The target was a VOC domain-containing protein from the Terrabacteria group, possibly a single domain of the full protein.

Target sequence: MENKFELAHLGINTPDPESALELAKLLSLVFNLNPRHGQKSEFAGEYFECMKSPFLGENGHIAMRTPDLDAAVEELRGKGFAFKMETAAYTEDGKLKNIYLDDEFGGFAIHIMRG

Starting minibinder sequence: SKIEIIELIIIARRLRYLIRLLRALLRSGGDREEIRDLIYEINDINEEYLFALVRFRRSDDDEGEEEAEELIREIRRLFQELAELIEEAAAAEQ

Folding the sequences together gives this model.
């Protein structure tokens, strides 16, 4: 079975909150996106998450969404990919909501999320 | 730095405690609302833990590293165990 994945957002590491804000403002101006302040990040629309401090992934992270996250995790395990279990987040009813692959690819951490 | 190591240990110990508590509630068939509240708290504390972990991994200070590394390994093991327990609890409700 092949699960479908869609790009959700790109996380971009910046060194500090001022750098994150400047980048989010720039991307919002360039692409006509709505900036939004978050606790850990400055956002440019729904595509770009500018981290106020470095997070997972050397360069940043790629978030992919999939309708059946449990099936997708099983499929990826079958292809030989492992997961960082300590990155698992759960919905209030105990379903896996989000998890990172164990490795980095192209300098990016990859996480998959339910959706 | 030493601040980054201390910060990680403090948050990791809190996260470990919360996961152990959730494990106990799941195994004993504890109150659903209590379990729900713990999941919310664990998600929040885990996010802070992951940020602290990244800061720790990017630092080049190795004093206190043994305790930090042991906590990191234990938390990963606890999350693996938690995933199995949550799956079992969901299956039992079917």
């Amino acid at each position: 079975m092949e699960n479908k994945f869609e790009l959700a957002h790109l996380g971009i590491n910046t060194p500090d909150p001022e750098s994150a804000l400047e980048l989010a403002k720039l991307l919002s101006l360039v692409f006509n996106l709505n900036p939004r302040h978050g606790q850990k990040s400055e956002f440019a629309g729904e595509y770009f998450e500018c981290m106020k401090s470095p997070f997972l992934g050397e360069n940043g992270h790629i978030a992919m969404r999939t309708p059946d996250l449990d099936a997708a995790v099983e499929e990826l395990r079958g292809k030989g990919f492992a997961f960082k279990m300590e990155t698992a987040a759960y919905t209030e009813d105990g379903k896996l909501k989000n998890i990172y692959l164990d490795d980095e690819f192209g300098g990016f951490a990859i996480h998959i999320m339910r959706g | 730095s030493k601040i980054e190591i201390i910060e990680l240990i403090i948050i990791a110990r809190r996260l470990r405690y919360l996961i152990r508590l959730l494990r106990a509630l799941l195994r004993s068939g504890g109150d659903r609302e209590e379990i729900r509240d713990l999941i919310y708290e664990i998600n929040d504390i885990n996010e802070e833990y992951l940020f602290a972990l990244v800061r720790f991994r990017r630092s080049d200070d190795d004093e206190g590293e043994e305790e930090a590394e042991e906590l990191i390994r234990e938390i990963r093991r606890l999350f693996q165990e938690l995933a199995e327990l949550i799956e079992e609890a969901a299956a039992a409700e079917q």

Nothing here rests on binding measurements, as every structure and effect was predicted.

Trial 1 made the substitution Leu82Phe in the binder's third helix, where leucine only grazed the target's Tyr90. Predicted binding was greatly reduced. The phenylalanine rested against Tyr90, but the binder's Phe79 and Gln80 lost contact with the target's Met85, so the larger ring may have displaced the helix.

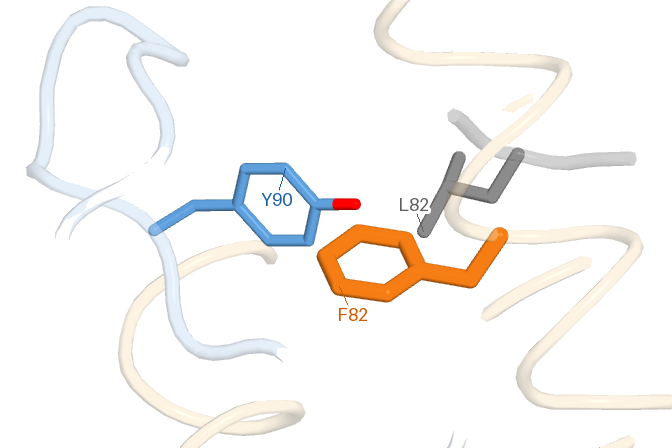
Leu82Phe beside Tyr90, with the old side chain gray, the new one orange and target residues blue. Throughout, dashed lines are the polar contacts of just the one model drawn; the text counts only contacts that most of the models share.

Trial 2 tested Phe51Glu in the second helix, replacing a ring that lay against the target's Lys40, Met51 and Phe55. The modelled interface deteriorated severely. The binder could not be placed with confidence, probably because a carboxylate suits this largely nonpolar patch poorly, even with a lysine nearby.

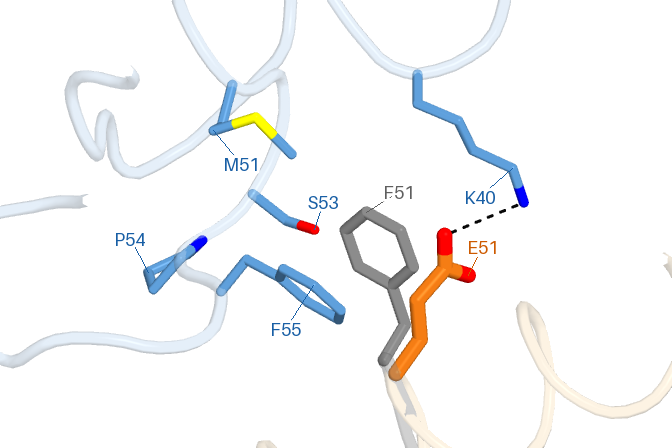
Phe51Glu with the target's Lys40, Met51 and Phe55.

In trial 3, Ile86Lys changed a third-helix residue that sat against the target's Tyr90 and Gly94. Computed binding went down sharply. Lysine kept only the Tyr90 contact, and the binder's Glu48 lost its salt bridge to the target's Lys40. A flexible, charged chain presumably covered this spot less well than compact isoleucine.

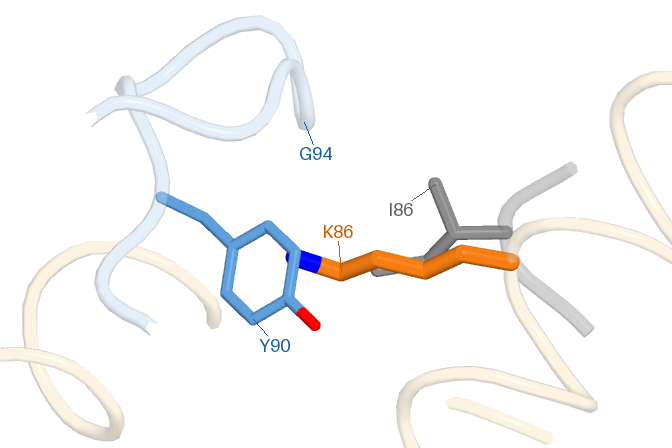
Ile86Lys with the target's Tyr90 and Gly94.

Ala83, also in the third helix, lightly touched the target's Met85 and Tyr90, and trial 4 introduced Ala83Ile. The predicted effect was strongly negative. No reliable binding arrangement emerged, which suggests too little room for a bulky, branched side chain.

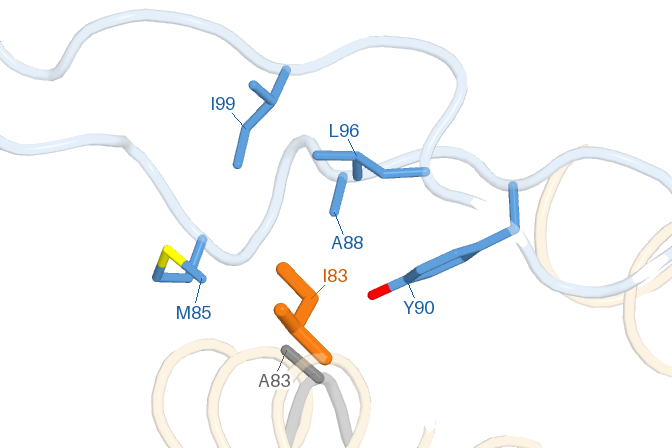
Ala83Ile with the target's Met85, Ala88 and Tyr90.

Trial 5, Arg36Asp, reversed the charge of a second-helix residue that lay against the target's Glu92. Computed binding fell a long way. The aspartate still touched Glu92, putting two negative charges together, and their repulsion was the likely cause.

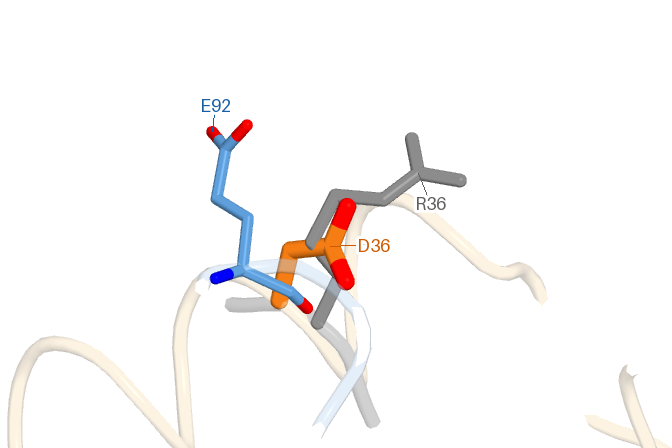
Arg36Asp beside the target's Glu92.

Trial 6 combined Arg36Lys/Ala83Thr, altering the binder residue next to the target's Glu92 and the one near its Met85 and Tyr90. Predicted binding was reduced. Lys36 formed a salt bridge with Glu92 and Thr83 a hydrogen bond with Tyr90, yet the binder's Phe79 and Gln80 came away from Met85. Crowding at position 83 would agree with the isoleucine result, but neither substitution was tested alone.

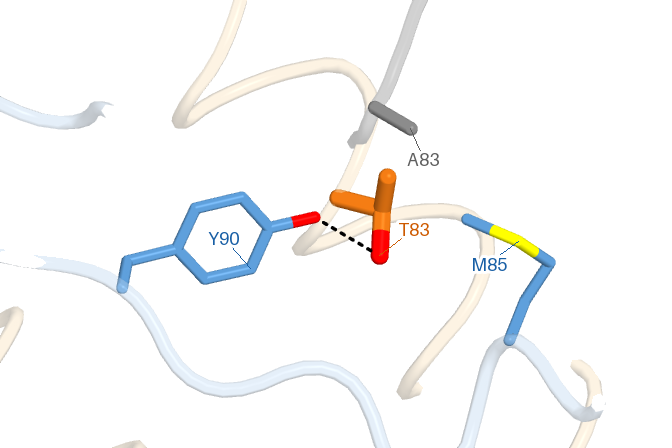
Ala83Thr with the target's Met85 and Tyr90.

Trial 7 used Phe51Tyr to add a hydroxyl to the ring lying on the target's Lys40, Met51 and Phe55. The modelled interface deteriorated, though less than with glutamate. Tyrosine held on to Lys40 and Phe55 but lost Met51, perhaps because its polar tip could not settle against that side chain.

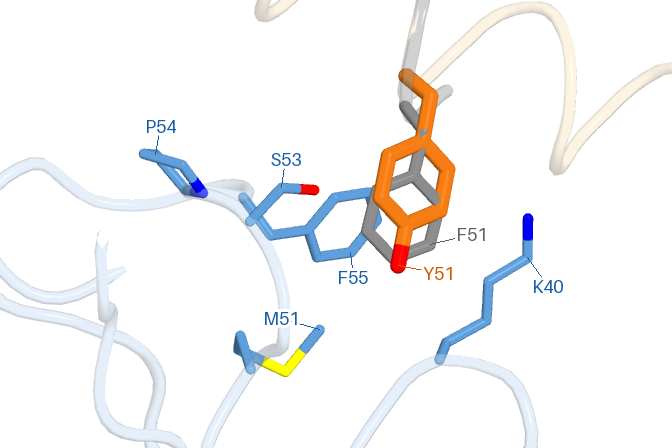
Phe51Tyr with the target's Lys40, Met51 and Phe55.

In trial 8, Phe79Gly removed a third-helix ring that rested on the target's Met85 and Glu86. The predicted effect was positive, and this became the best design so far. Glycine scarcely reached either residue. However, the binder's Asn46 now nestled against the target's Glu86 and Thr87, and its hydrogen bond moved from the backbone of Glu86 to that of Ala88. Losing the ring may have let this target segment sit closer, outweighing the loss of the salt bridge from binder Glu48 to target Lys40.

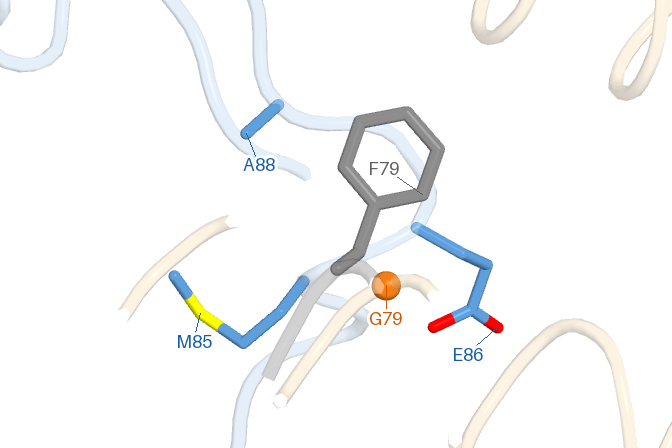
Phe79Gly with the target's Met85, Glu86 and Ala88.

Trial 9 kept Gly79 and added Asn46Ala in the second helix, where asparagine touched the target's Glu86 and Thr87 and bonded to the Ala88 backbone. Predicted binding dropped steeply. The model gave no dependable placement. Alanine lacks the amide needed for that hydrogen bond, which probably helped position the binder.

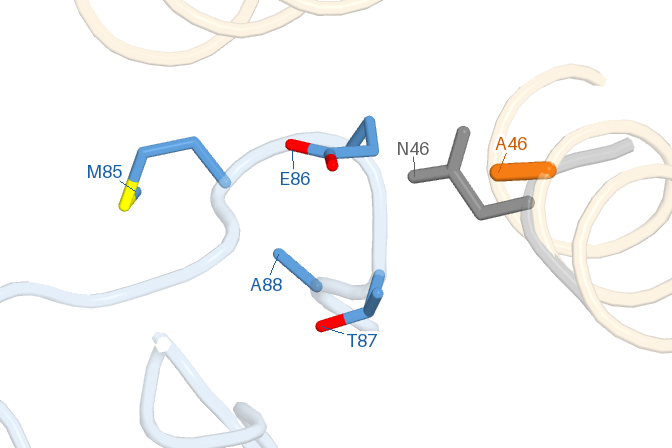
Asn46Ala, overlaid on the earlier design's pose, with the target's Glu86, Thr87 and Ala88.

Trial 10, Phe51Gly, took away the side chain covering the target's Lys40, Met51 and Phe55. Computed binding went far down. The binder's position became uncertain, presumably because nothing was left to fill the patch.

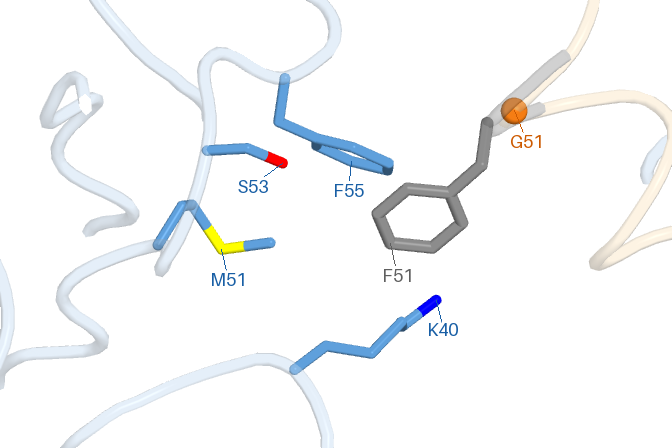
Phe51Gly with the target's Lys40, Met51 and Phe55.

Trial 11 put a positive charge against the same three target residues with Phe51Lys. The predicted effect was heavily negative. Again the complex could not be modelled confidently. Repulsion from the target's Lys40 may have contributed, but loss of the nonpolar ring better explains why glutamate, glycine and lysine fared alike.

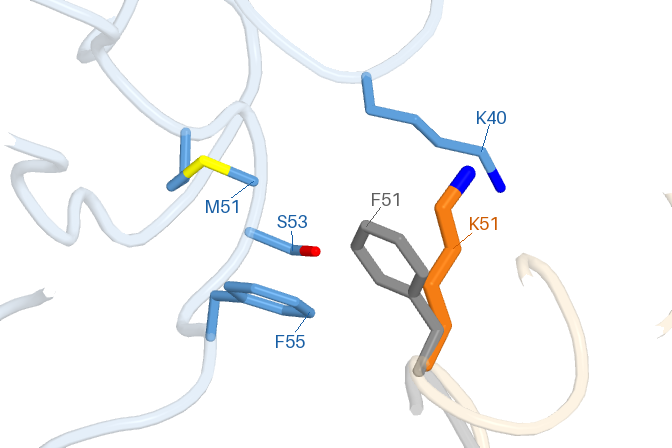
Phe51Lys, overlaid on the earlier design's pose, with the target's Lys40, Met51 and Phe55.

In the best design so far, Tyr49 of the second helix leaned on the target's Glu86, and trial 12 tested Tyr49Gly. The modelled interface deteriorated greatly. Glycine made no lasting target contact, and the binder's Asn46 gave up its packing and its bond to Ala88, returning to the Glu86 backbone. The tyrosine may have braced that arrangement, and glycine can also loosen a helix.

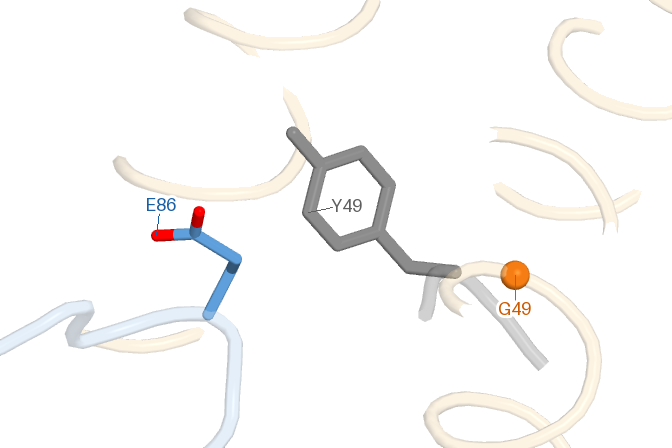
Tyr49Gly beside the target's Glu86.

Trial 13 paired Asn43Phe/Arg76Tyr. In the second helix, Asn43 touched the target's Ala89 and hydrogen-bonded to its Tyr90 backbone. In the third, Arg76 formed salt bridges with the target's Glu86 and Asp102, while lying near its like-charged Lys84. Predicted binding was much reduced. No trustworthy arrangement was found. The aromatic replacements could reproduce neither the amide's hydrogen bond nor the salt bridges, although their separate costs remained unknown.

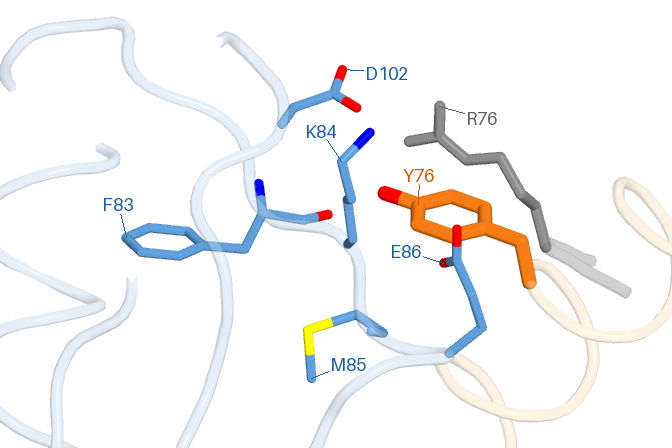
Arg76Tyr, overlaid on the earlier design's pose, with the target's Lys84, Glu86 and Asp102.

Trial 14 introduced Ile42Asn at a second-helix position with no consistent target contact. Computed binding went up, and the substitution joined Gly79 in the best design so far. Asparagine only brushed the target's Tyr90. Elsewhere, the binder's Asn46 added a hydrogen bond to the target's Glu86 backbone, Arg76 no longer sat close to the target's Lys84, and Tyr40 lost its hydrogen bond to the target's Glu92. The benefit may have been indirect, as these mixed shifts did not clearly explain it.

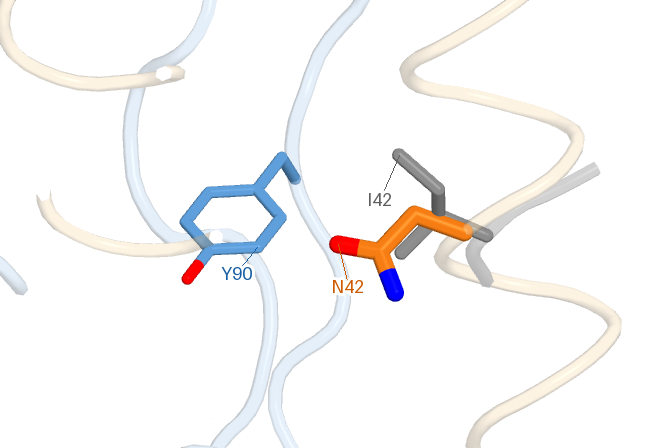
Ile42Asn beside the target's Tyr90.

Trial 15 added Leu50Met/Gln80Glu. Leu50, in the second helix, lay among the target's Phe55, Leu56, Thr87 and Tyr100, while Gln80, in the third, made only slight contact with its Met85. The modelled interface improved, and both substitutions were carried forward. Met50 kept the leucine's partners, Glu80 settled against Met85, and the binder's Val54 reached the target's Pro54. Hydrogen bonds from binder Asn46 and Arg58 to the target backbone at Glu86 and Phe55, respectively, were lost. Flexible methionine may have fitted the pocket better, but neither change could be credited alone.

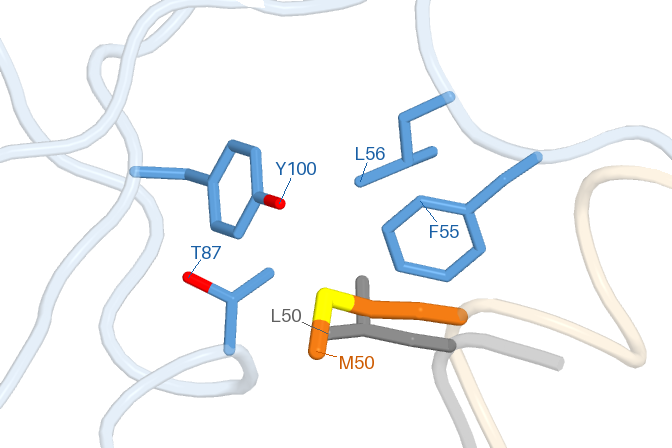
Leu50Met with the target's Phe55, Leu56, Thr87 and Tyr100.

In trial 16, Glu80Asp shortened the binder side chain resting on the target's Met85. Predicted binding was essentially unchanged, and glutamate was retained. Aspartate hardly reached Met85, suggesting that this contact mattered little.

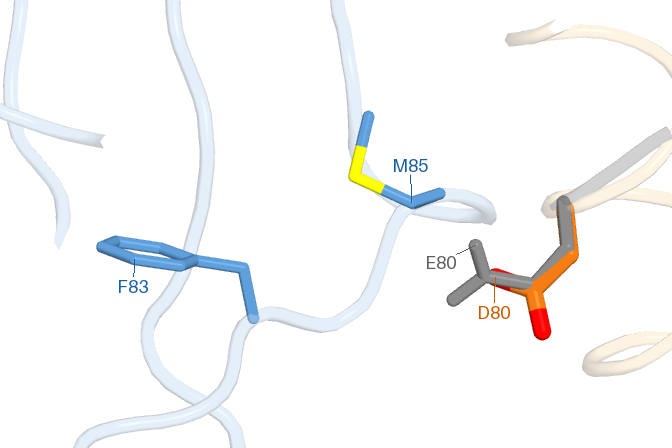
Glu80Asp with the target's Phe83 and Met85.

The best design overall came from trial 15 and carried Ile42Asn/Leu50Met/Phe79Gly/Gln80Glu. Its interface was modelled with confidence, and its predicted binding was greatly improved over the start.

Final sequence: SKIEIIELIIIARRLRYLIRLLRALLRSGGDREEIRDLIYENNDINEEYMFALVRFRRSDDDEGEEEAEELIREIRRLGEELAELIEEAAAAEQ

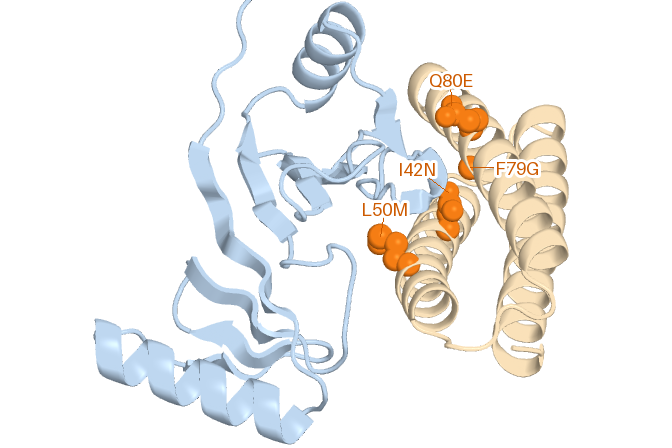
The final complex, with the target pale blue, the binder pale orange and side chains that differ from the start shown as orange spheres.

Against this target, the predictions favor nonpolar cover for the patch around its Phe55. Binder position 51 did best with phenylalanine, flanked by Met50 and Val54. Along the target's stretch from Glu86 to Tyr90, they favor Asn46 bonding to the backbone with Tyr49 alongside, and keeping Asn43 and Arg76 as a pair, the arginine meeting the target's Glu86 and Asp102. Near the target's Met85 and Tyr90, the preferred binder residues were Gly79, a small Ala83, nonpolar Leu82 and Ile86, and polar Asn42, while position 80 accepted either acid. The predictions argue against added bulk at binder positions 82 and 83, charge at 51, lysine at 86, removal of the side chain at 49 or 51, and an acid at 36 facing the target's Glu92.